A proline near the start of a helix, with glutamates on one side and small nonpolar residues on the other, marks this site on an ABM domain-containing protein from Hyphomonadaceae. The binder is a helical miniprotein of 93 residues. All structures and outcomes here are computed, and no affinity has been measured.

Target sequence: MTSTLSRFLALGAFAAFTATSCAQTESDTAIYMLNTLPISEQAIDDFLPVMQNNAQNSREEEGNITFEVFMNEDGSSTIYLFEEWESAEALEEHMETPHLQAVAAVVGDAFVEGQRETSLRLNRLTDDTPPAPVSTPGRNAKCSGHFRCEA

Starting binder: SRKTVEKLLAQVKGSAALVAKFLPKRERSSGNSKRAEAVAAFAARLNAAKDVQFNGARRYLKRRGFSEEVIEEFREEVDEIFEDILEKVLEYL

Backbone model:
């Protein structure tokens, strides 16, 4: 029997991984995702309420740890989603919800023509090691990103 | 149980209203024949969205052991939600 999660991937709403990934049950198998949605300037205002509903309901799912929706500071209409799920099963259940399926029903029309979502499945590299004991006062340096600063 | 089904229906109702608000409702051409085409296009899109939401919710309910009878009752309630939305939108088309 083919995985129903594969059909969600084919529809392009959110890049969900296959049910094979959901079979892992290790305690450190949290799922980290970064999704980029190239939403058109024409569609962004109408699309945002659908995505906000998805985010609000997703945060209430037992298996959701994080669901955040971002835009670029420059005001472009591309949307970025950062998601953390407790397990592959939690993500699988999310893909079945009405709030995710509402996004799936409309997002293809909201994309910039000829574009679709990009999805990255991420490994967490940071841990809870306390920082070294050092005092670092704030700087007035202008930064447009963590690695691009101007004096 | 029944609490699960009721929660899922409430989520369908809220999500369906937002989908309906998103979908295009007007033709770019003028004329009464274009109104009939706009109505048909909107209804087709709304029905496609209903199918996607219902199929997801059906898998959700099946995973939790709900009977086909409960799932069919759920389908009937989803159909009513979307019919009510369509009727309201048609008042303005």
């Amino acid at each position: 029997m083919t995985s129903t999660l594969s059909r969600f991937l084919a529809l392009g709403a959110f890049a969900a991984f296959t049910a094979t990934s959901c079979a892992q049950t290790e305690s450190d198998t949290a799922i980290y995702m970064l999704n980029t949605l190239p939403i058109s300037e024409q569609a962004i205002d109408d699309f945002l309420p659908v995505m906000q509903n998805n985010a609000q309901n997703s945060r209430e799912e037992e298996g959701n740890i994080t669901f955040e929706v971002f835009m670029n500071e420059d005001g472009s209409s591309t949307i970025y989603l950062f998601e953390e799920w407790e397990s592959a099963e939690a993500l699988e259940e999310h893909m079945e919800t009405p709030h995710l399926q509402a996004v799936a029903a409309v997002v293809g029309d909201a994309f910039v023509e000829g574009q679709r979502e990009t999805s990255l499945r991420l490994n967490r590299l940071t841990d809870d090691t306390p920082p070294a004991p050092v005092s670092t006062p704030g700087r007035n340096a202008k930064c447009s990103g963590h690695f691009r600063c101007e004096a | 149980s029944r609490k699960t089904v009721e929660k899922l229906l409430a989520q369908v109702k809220g999500s369906a209203a937002l989908v309906a608000k998103f979908l295009p409702k007007r033709e770019r051409s003028s004329g009464n024949s274009k109104r009939a085409e706009a109505v048909a296009a909107f209804a087709a899109r709304l029905n496609a969205a209903k199918d996607v939401q219902f199929n997801g919710a059906r898998r959700y309910l099946k995973r939790r052991g709900f009977s086909e009878e409960v799932i069919e009752e759920f389908r009937e309630e989803v159909d009513e939600i979307f019919e009510d939305i369509l009727e309201k939108v048609l008042e303005y088309l």

The binder's first helix lays Leu8, Gln11 and Val12 against target Pro98, with Leu18, Val19 and Phe22 covering a largely nonpolar patch beyond. Its second helix presents arginines to target Glu92, Glu93, Glu96 and Asp109. Every mutation below is in the binder.

Round 1. Against the starting design, p.Phe22Tyr is predicted to give a poorer binder. The ring still lies against target Asp46, Phe47 and Val106 but loses Asp109 and Ala110. The added hydroxyl may be hard to accommodate there.

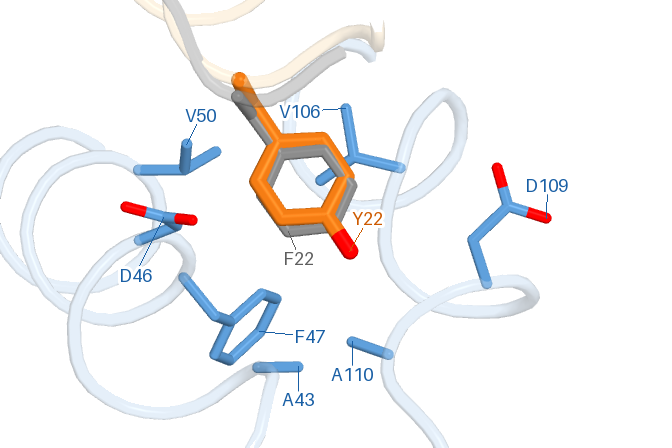
p.Phe22Tyr near target Asp46, Phe47, Val106, Asp109 and Ala110, with the old side chain gray, the new one orange and the target's residues blue. Only one of the repeated predictions is pictured each time, with dashes for its possible hydrogen bonds; the text follows the consensus of the predictions, so the two can differ.

Round 2. For p.Ala57Asp, the computed result is a large loss in binding. Ala57, in the second helix, grazes target Glu96, while the variant cannot be placed reliably. A larger, negative side chain beside that glutamate probably brings crowding and repulsion.

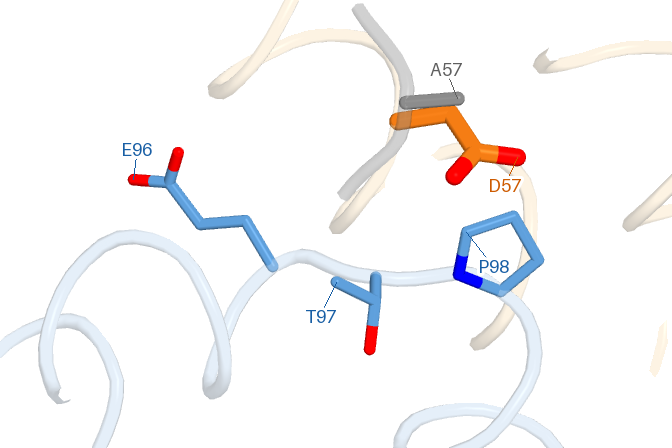
p.Ala57Asp beside target Glu96, Thr97 and Pro98.

Round 3. In the modelled complex, p.Tyr60Phe binds about as favorably as the starting design. Either ring rests on target Glu96, so the hydroxyl appears dispensable. Tyr60 stays.

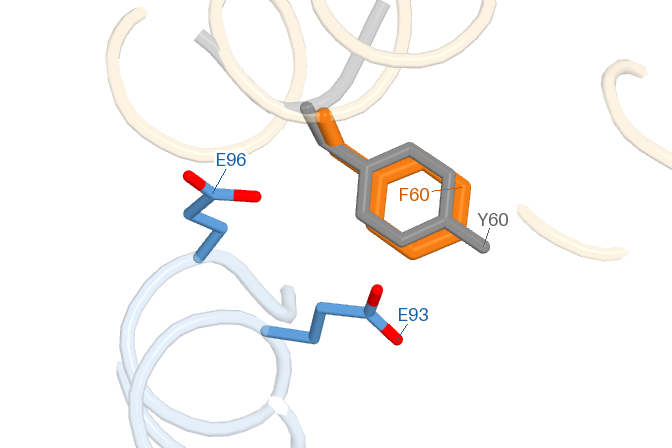
p.Tyr60Phe with target Glu93 and Glu96.

Round 4. Model output for p.Phe22His with p.Arg59Tyr: severely impaired binding. No dependable pose emerges. Histidine puts a smaller, more polar ring where Phe22 meets target Phe47 and Val106, and tyrosine removes a positive charge beside target Glu96. Either or both could be responsible.

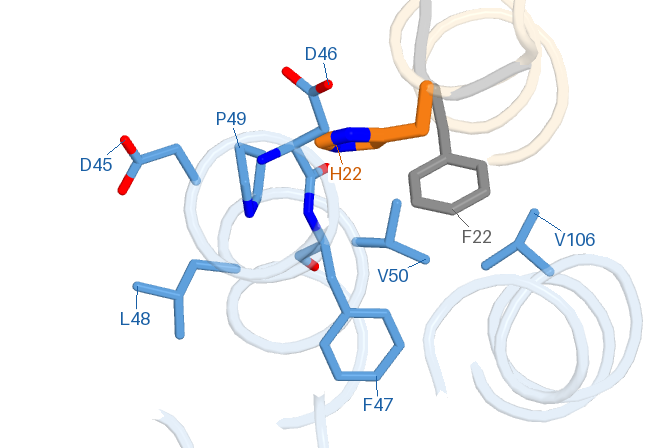
p.Phe22His laid onto the earlier design's pose, near target Asp46, Phe47, Val50 and Val106.

Round 5. With p.Val52Gly, the predicted strength of binding grows. Position 52, in the second helix, only brushes target Gln101 before and after. Elsewhere, binder Val19 gains target Ala105, and binder Gln53 moves from target Gln101 to Pro98. Removing the branched side chain may let the helices settle differently against the target. This becomes the best design so far.

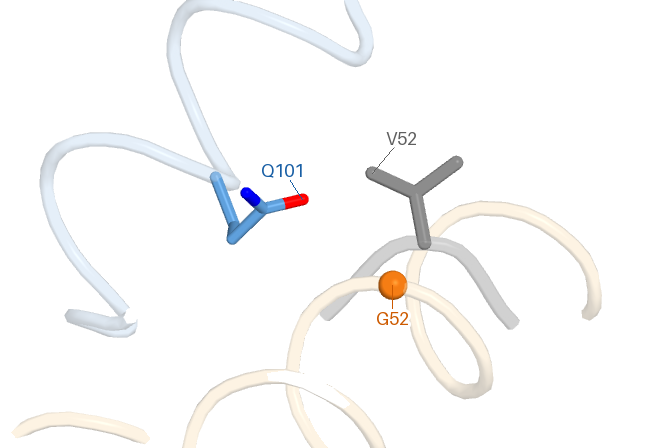
p.Val52Gly near target Gln101.

Round 6. Against the best design so far, p.Arg45Lys is expected to weaken binding. Arg45 forms a salt bridge with target Asp109 and a hydrogen bond to the backbone of target Ala105. Lysine keeps only the salt bridge, suggesting that arginine's reach and branched tip offer more than charge alone.

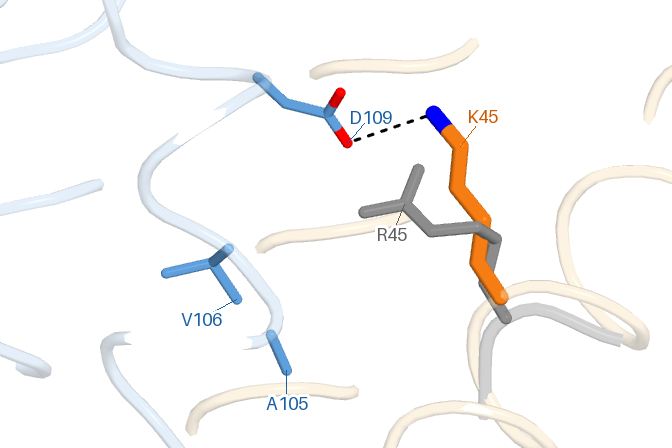
p.Arg45Lys with target Ala105, Val106 and Asp109.

Round 7. For p.Gln53Ile with p.Ile85Val, the computed result is a gain in binding. Gln53 lies against target Pro98, whereas isoleucine covers both Pro98 and Gln101. Position 85, in the third helix, has no lasting target contact in either form. Binder Ser15 trades its hydrogen bond with target Asn53 for one to the Pro98 backbone, and binder Val19 loses target Ala105. Nonpolar packing at position 53 is a plausible cause, but neither mutation is tested alone. Both carry forward into the best design so far.

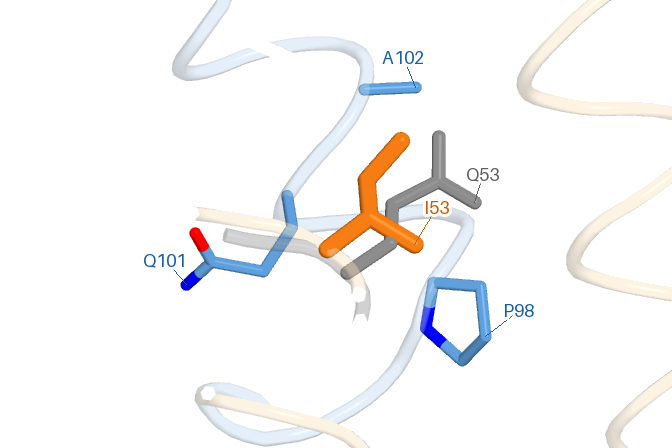
p.Gln53Ile with target Pro98, Gln101 and Ala102.

Round 8. In the modelled complex, p.Glu76Ala binds about as well as the best design so far. Neither side chain at this third-helix position engages the target, and Glu76 stays.

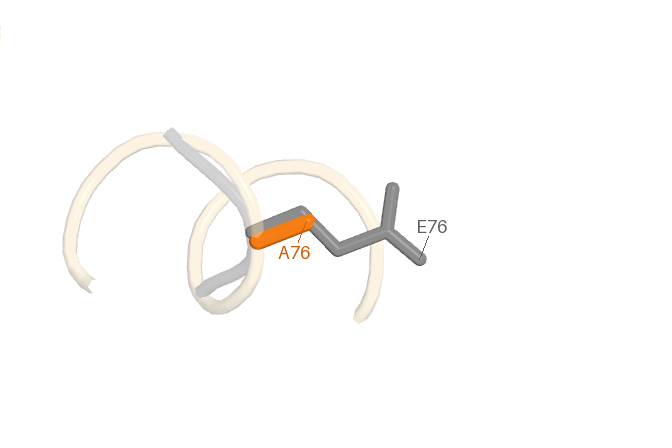
p.Glu76Ala, with no target residue close enough to draw.

Round 9. Model output for p.Arg59Lys: essentially unaltered binding. Both long, positive side chains lie against target Glu96. Unlike at position 45, lysine has no hydrogen bond with the target to replace, which may explain the tolerance. Arg59 stays.

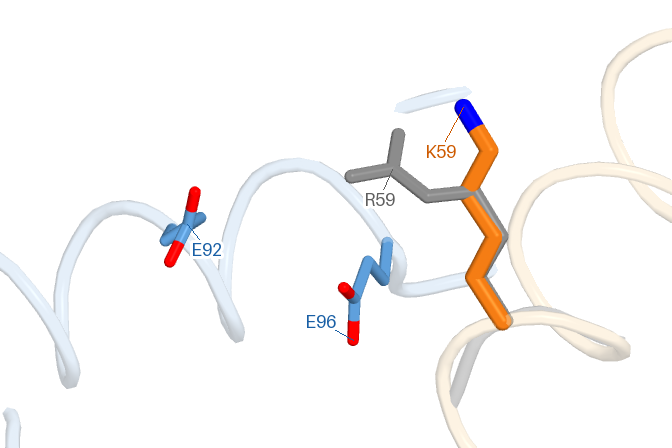
p.Arg59Lys with target Glu92 and Glu96.

Round 10. With p.Tyr60Phe, now on the updated binder, the predicted strength of binding persists. Phenylalanine only skims target Glu96, where tyrosine packs against it, so close contact here seems to matter little. The mutation is not kept.

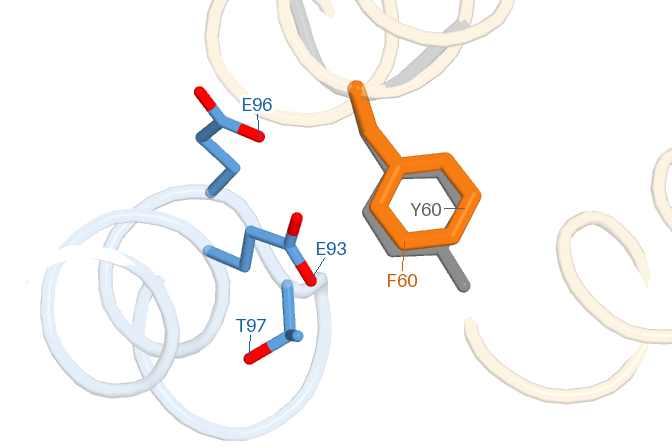
p.Tyr60Phe with target Glu93, Glu96 and Thr97.

Round 11. Against the best design so far, p.Val12Thr is predicted to give a much poorer binder. Val12 sits on target Pro98, and the variant has no trustworthy pose. Threonine is similar in shape but swaps a methyl for a hydroxyl, probably a costly group to bury against a proline ring.

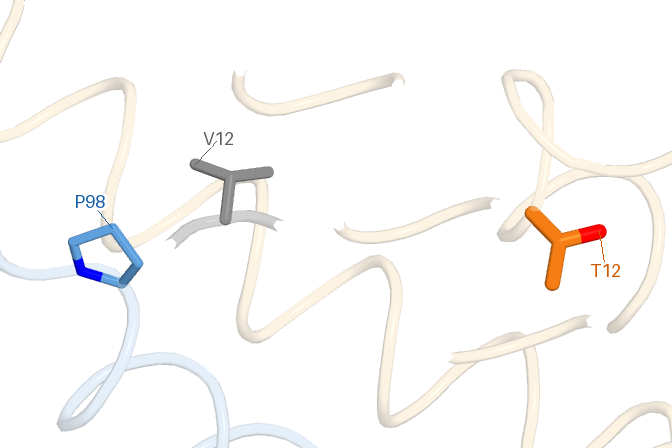
p.Val12Thr laid onto the earlier design's pose, beside target Pro98.

Round 12. For p.Leu8Val with p.Tyr60Asn, the computed result is a large loss in binding. Position 8 loses target Pro98, position 60 loses target Glu96, and the binder shifts. Its Phe22 also leaves target Ala110, and its Arg63 leaves target Glu92 and Glu93. The shorter side chains may no longer brace the helices in place, though their effects cannot be separated.

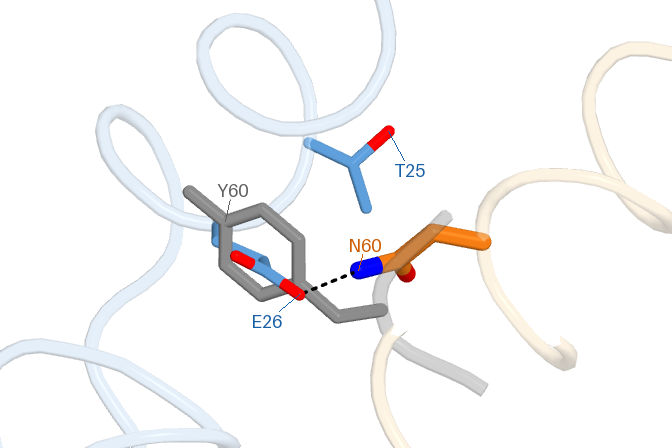
p.Tyr60Asn, with the old binder laid onto the new pose, near target Thr25 and Glu26.

Round 13. In the modelled complex, p.Ala57Asn binds far less favorably than the best design so far. The backbone of Ala57 now hydrogen-bonds to that of target Glu96. Asparagine keeps this bond, adds another to the same backbone and touches target Pro98, while binder Tyr60 loses Glu96. These contacts do not explain so large a drop. Taken with round 2, the result suggests little room for a larger polar side chain, charged or not.

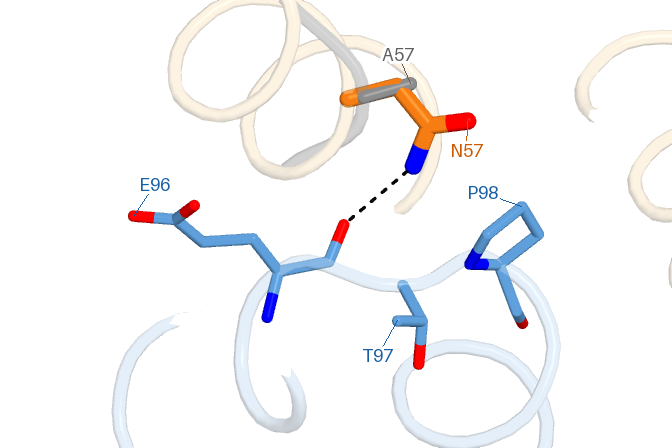
p.Ala57Asn beside target Glu96, Thr97 and Pro98.

Round 14. Model output for p.Lys3Arg with p.Val12Thr: severely impaired binding. Lys3 has no lasting target contact, Val12 rests on target Pro98, and the variant's placement is again uncertain. Round 11 shows that threonine alone suffices for such a loss, so little can be said of Arg3.

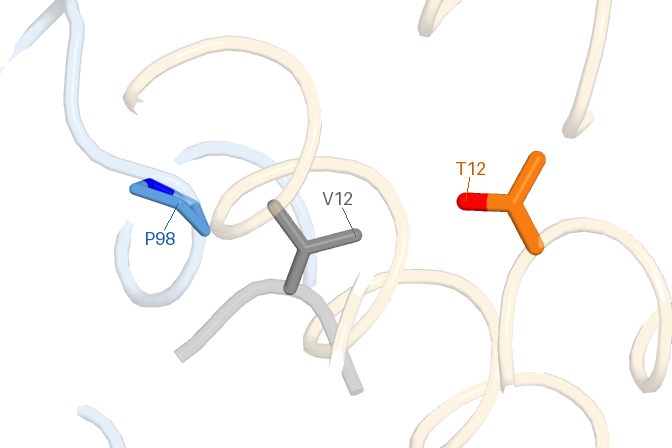
p.Val12Thr from the double mutant, laid onto the earlier design's pose beside target Pro98.

Round 15. With p.Leu86Glu, the predicted strength of binding holds about steady. This third-helix position stays off the interface. Binder Lys25 gains a salt bridge with target Asp46, without evident benefit, and Leu86 stays.

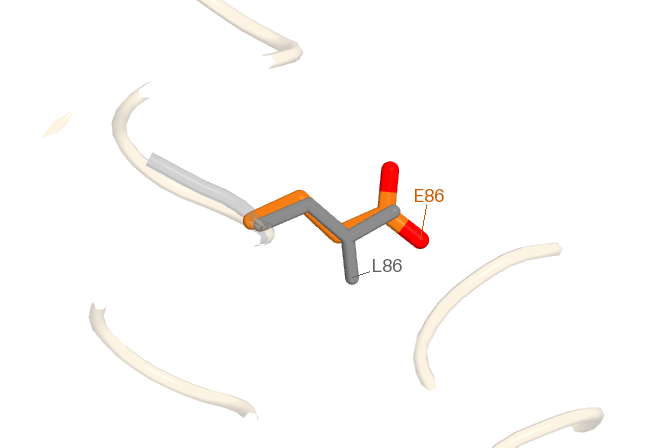
p.Leu86Glu, with no target residue close enough to draw.

Round 16. Against the best design so far, p.Glu83Lys is expected to leave binding about the same. The charge reversal falls in the third helix, where neither residue holds a target contact. It is not kept.

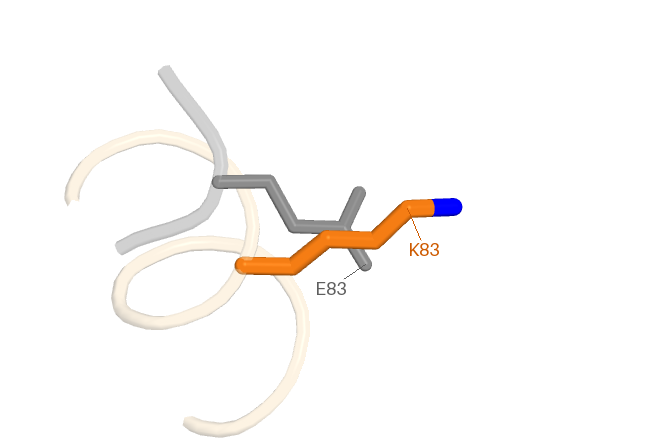
p.Glu83Lys, with no target residue close enough to draw.

The overall best is the round 7 design, carrying p.Val52Gly, p.Gln53Ile and p.Ile85Val. It is predicted to bind far better than the start, with a confidently modelled interface.

Final binder: SRKTVEKLLAQVKGSAALVAKFLPKRERSSGNSKRAEAVAAFAARLNAAKDGIFNGARRYLKRRGFSEEVIEEFREEVDEIFEDVLEKVLEYL

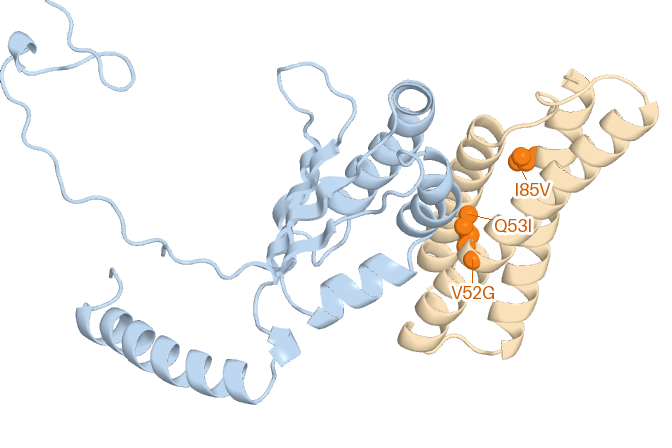
The whole final complex, with the target pale blue, the binder pale orange and side chains that differ from the start as orange spheres.

The predictions favor a largely nonpolar cradle for target Pro98, built from binder Leu8, Val12 and Ile53 alongside Gln11, with Ser15 bonding to the proline's backbone. Support is clearest for Val12, as positions 8 and 53 change only in pairs. Further along, binder Leu18 and Val19 cover target Pro49, Val50, Ala102 and Val106, and position 22 does best as phenylalanine against target Phe47, Val106 and Ala110.

On the second helix, the predictions favor glycine over valine at 52, a small residue at 57 and arginine at 45 for target Asp109. Binder Arg63 and Arg64 pair with the target's glutamates, though neither is varied. Position 59 accepts arginine or lysine, position 60 accepts tyrosine or phenylalanine, and the single mutations in the third helix make little difference. The changes to avoid are polar groups at 12 and 22, larger polar side chains at 57, lysine at 45, and shortening 8 and 60 together.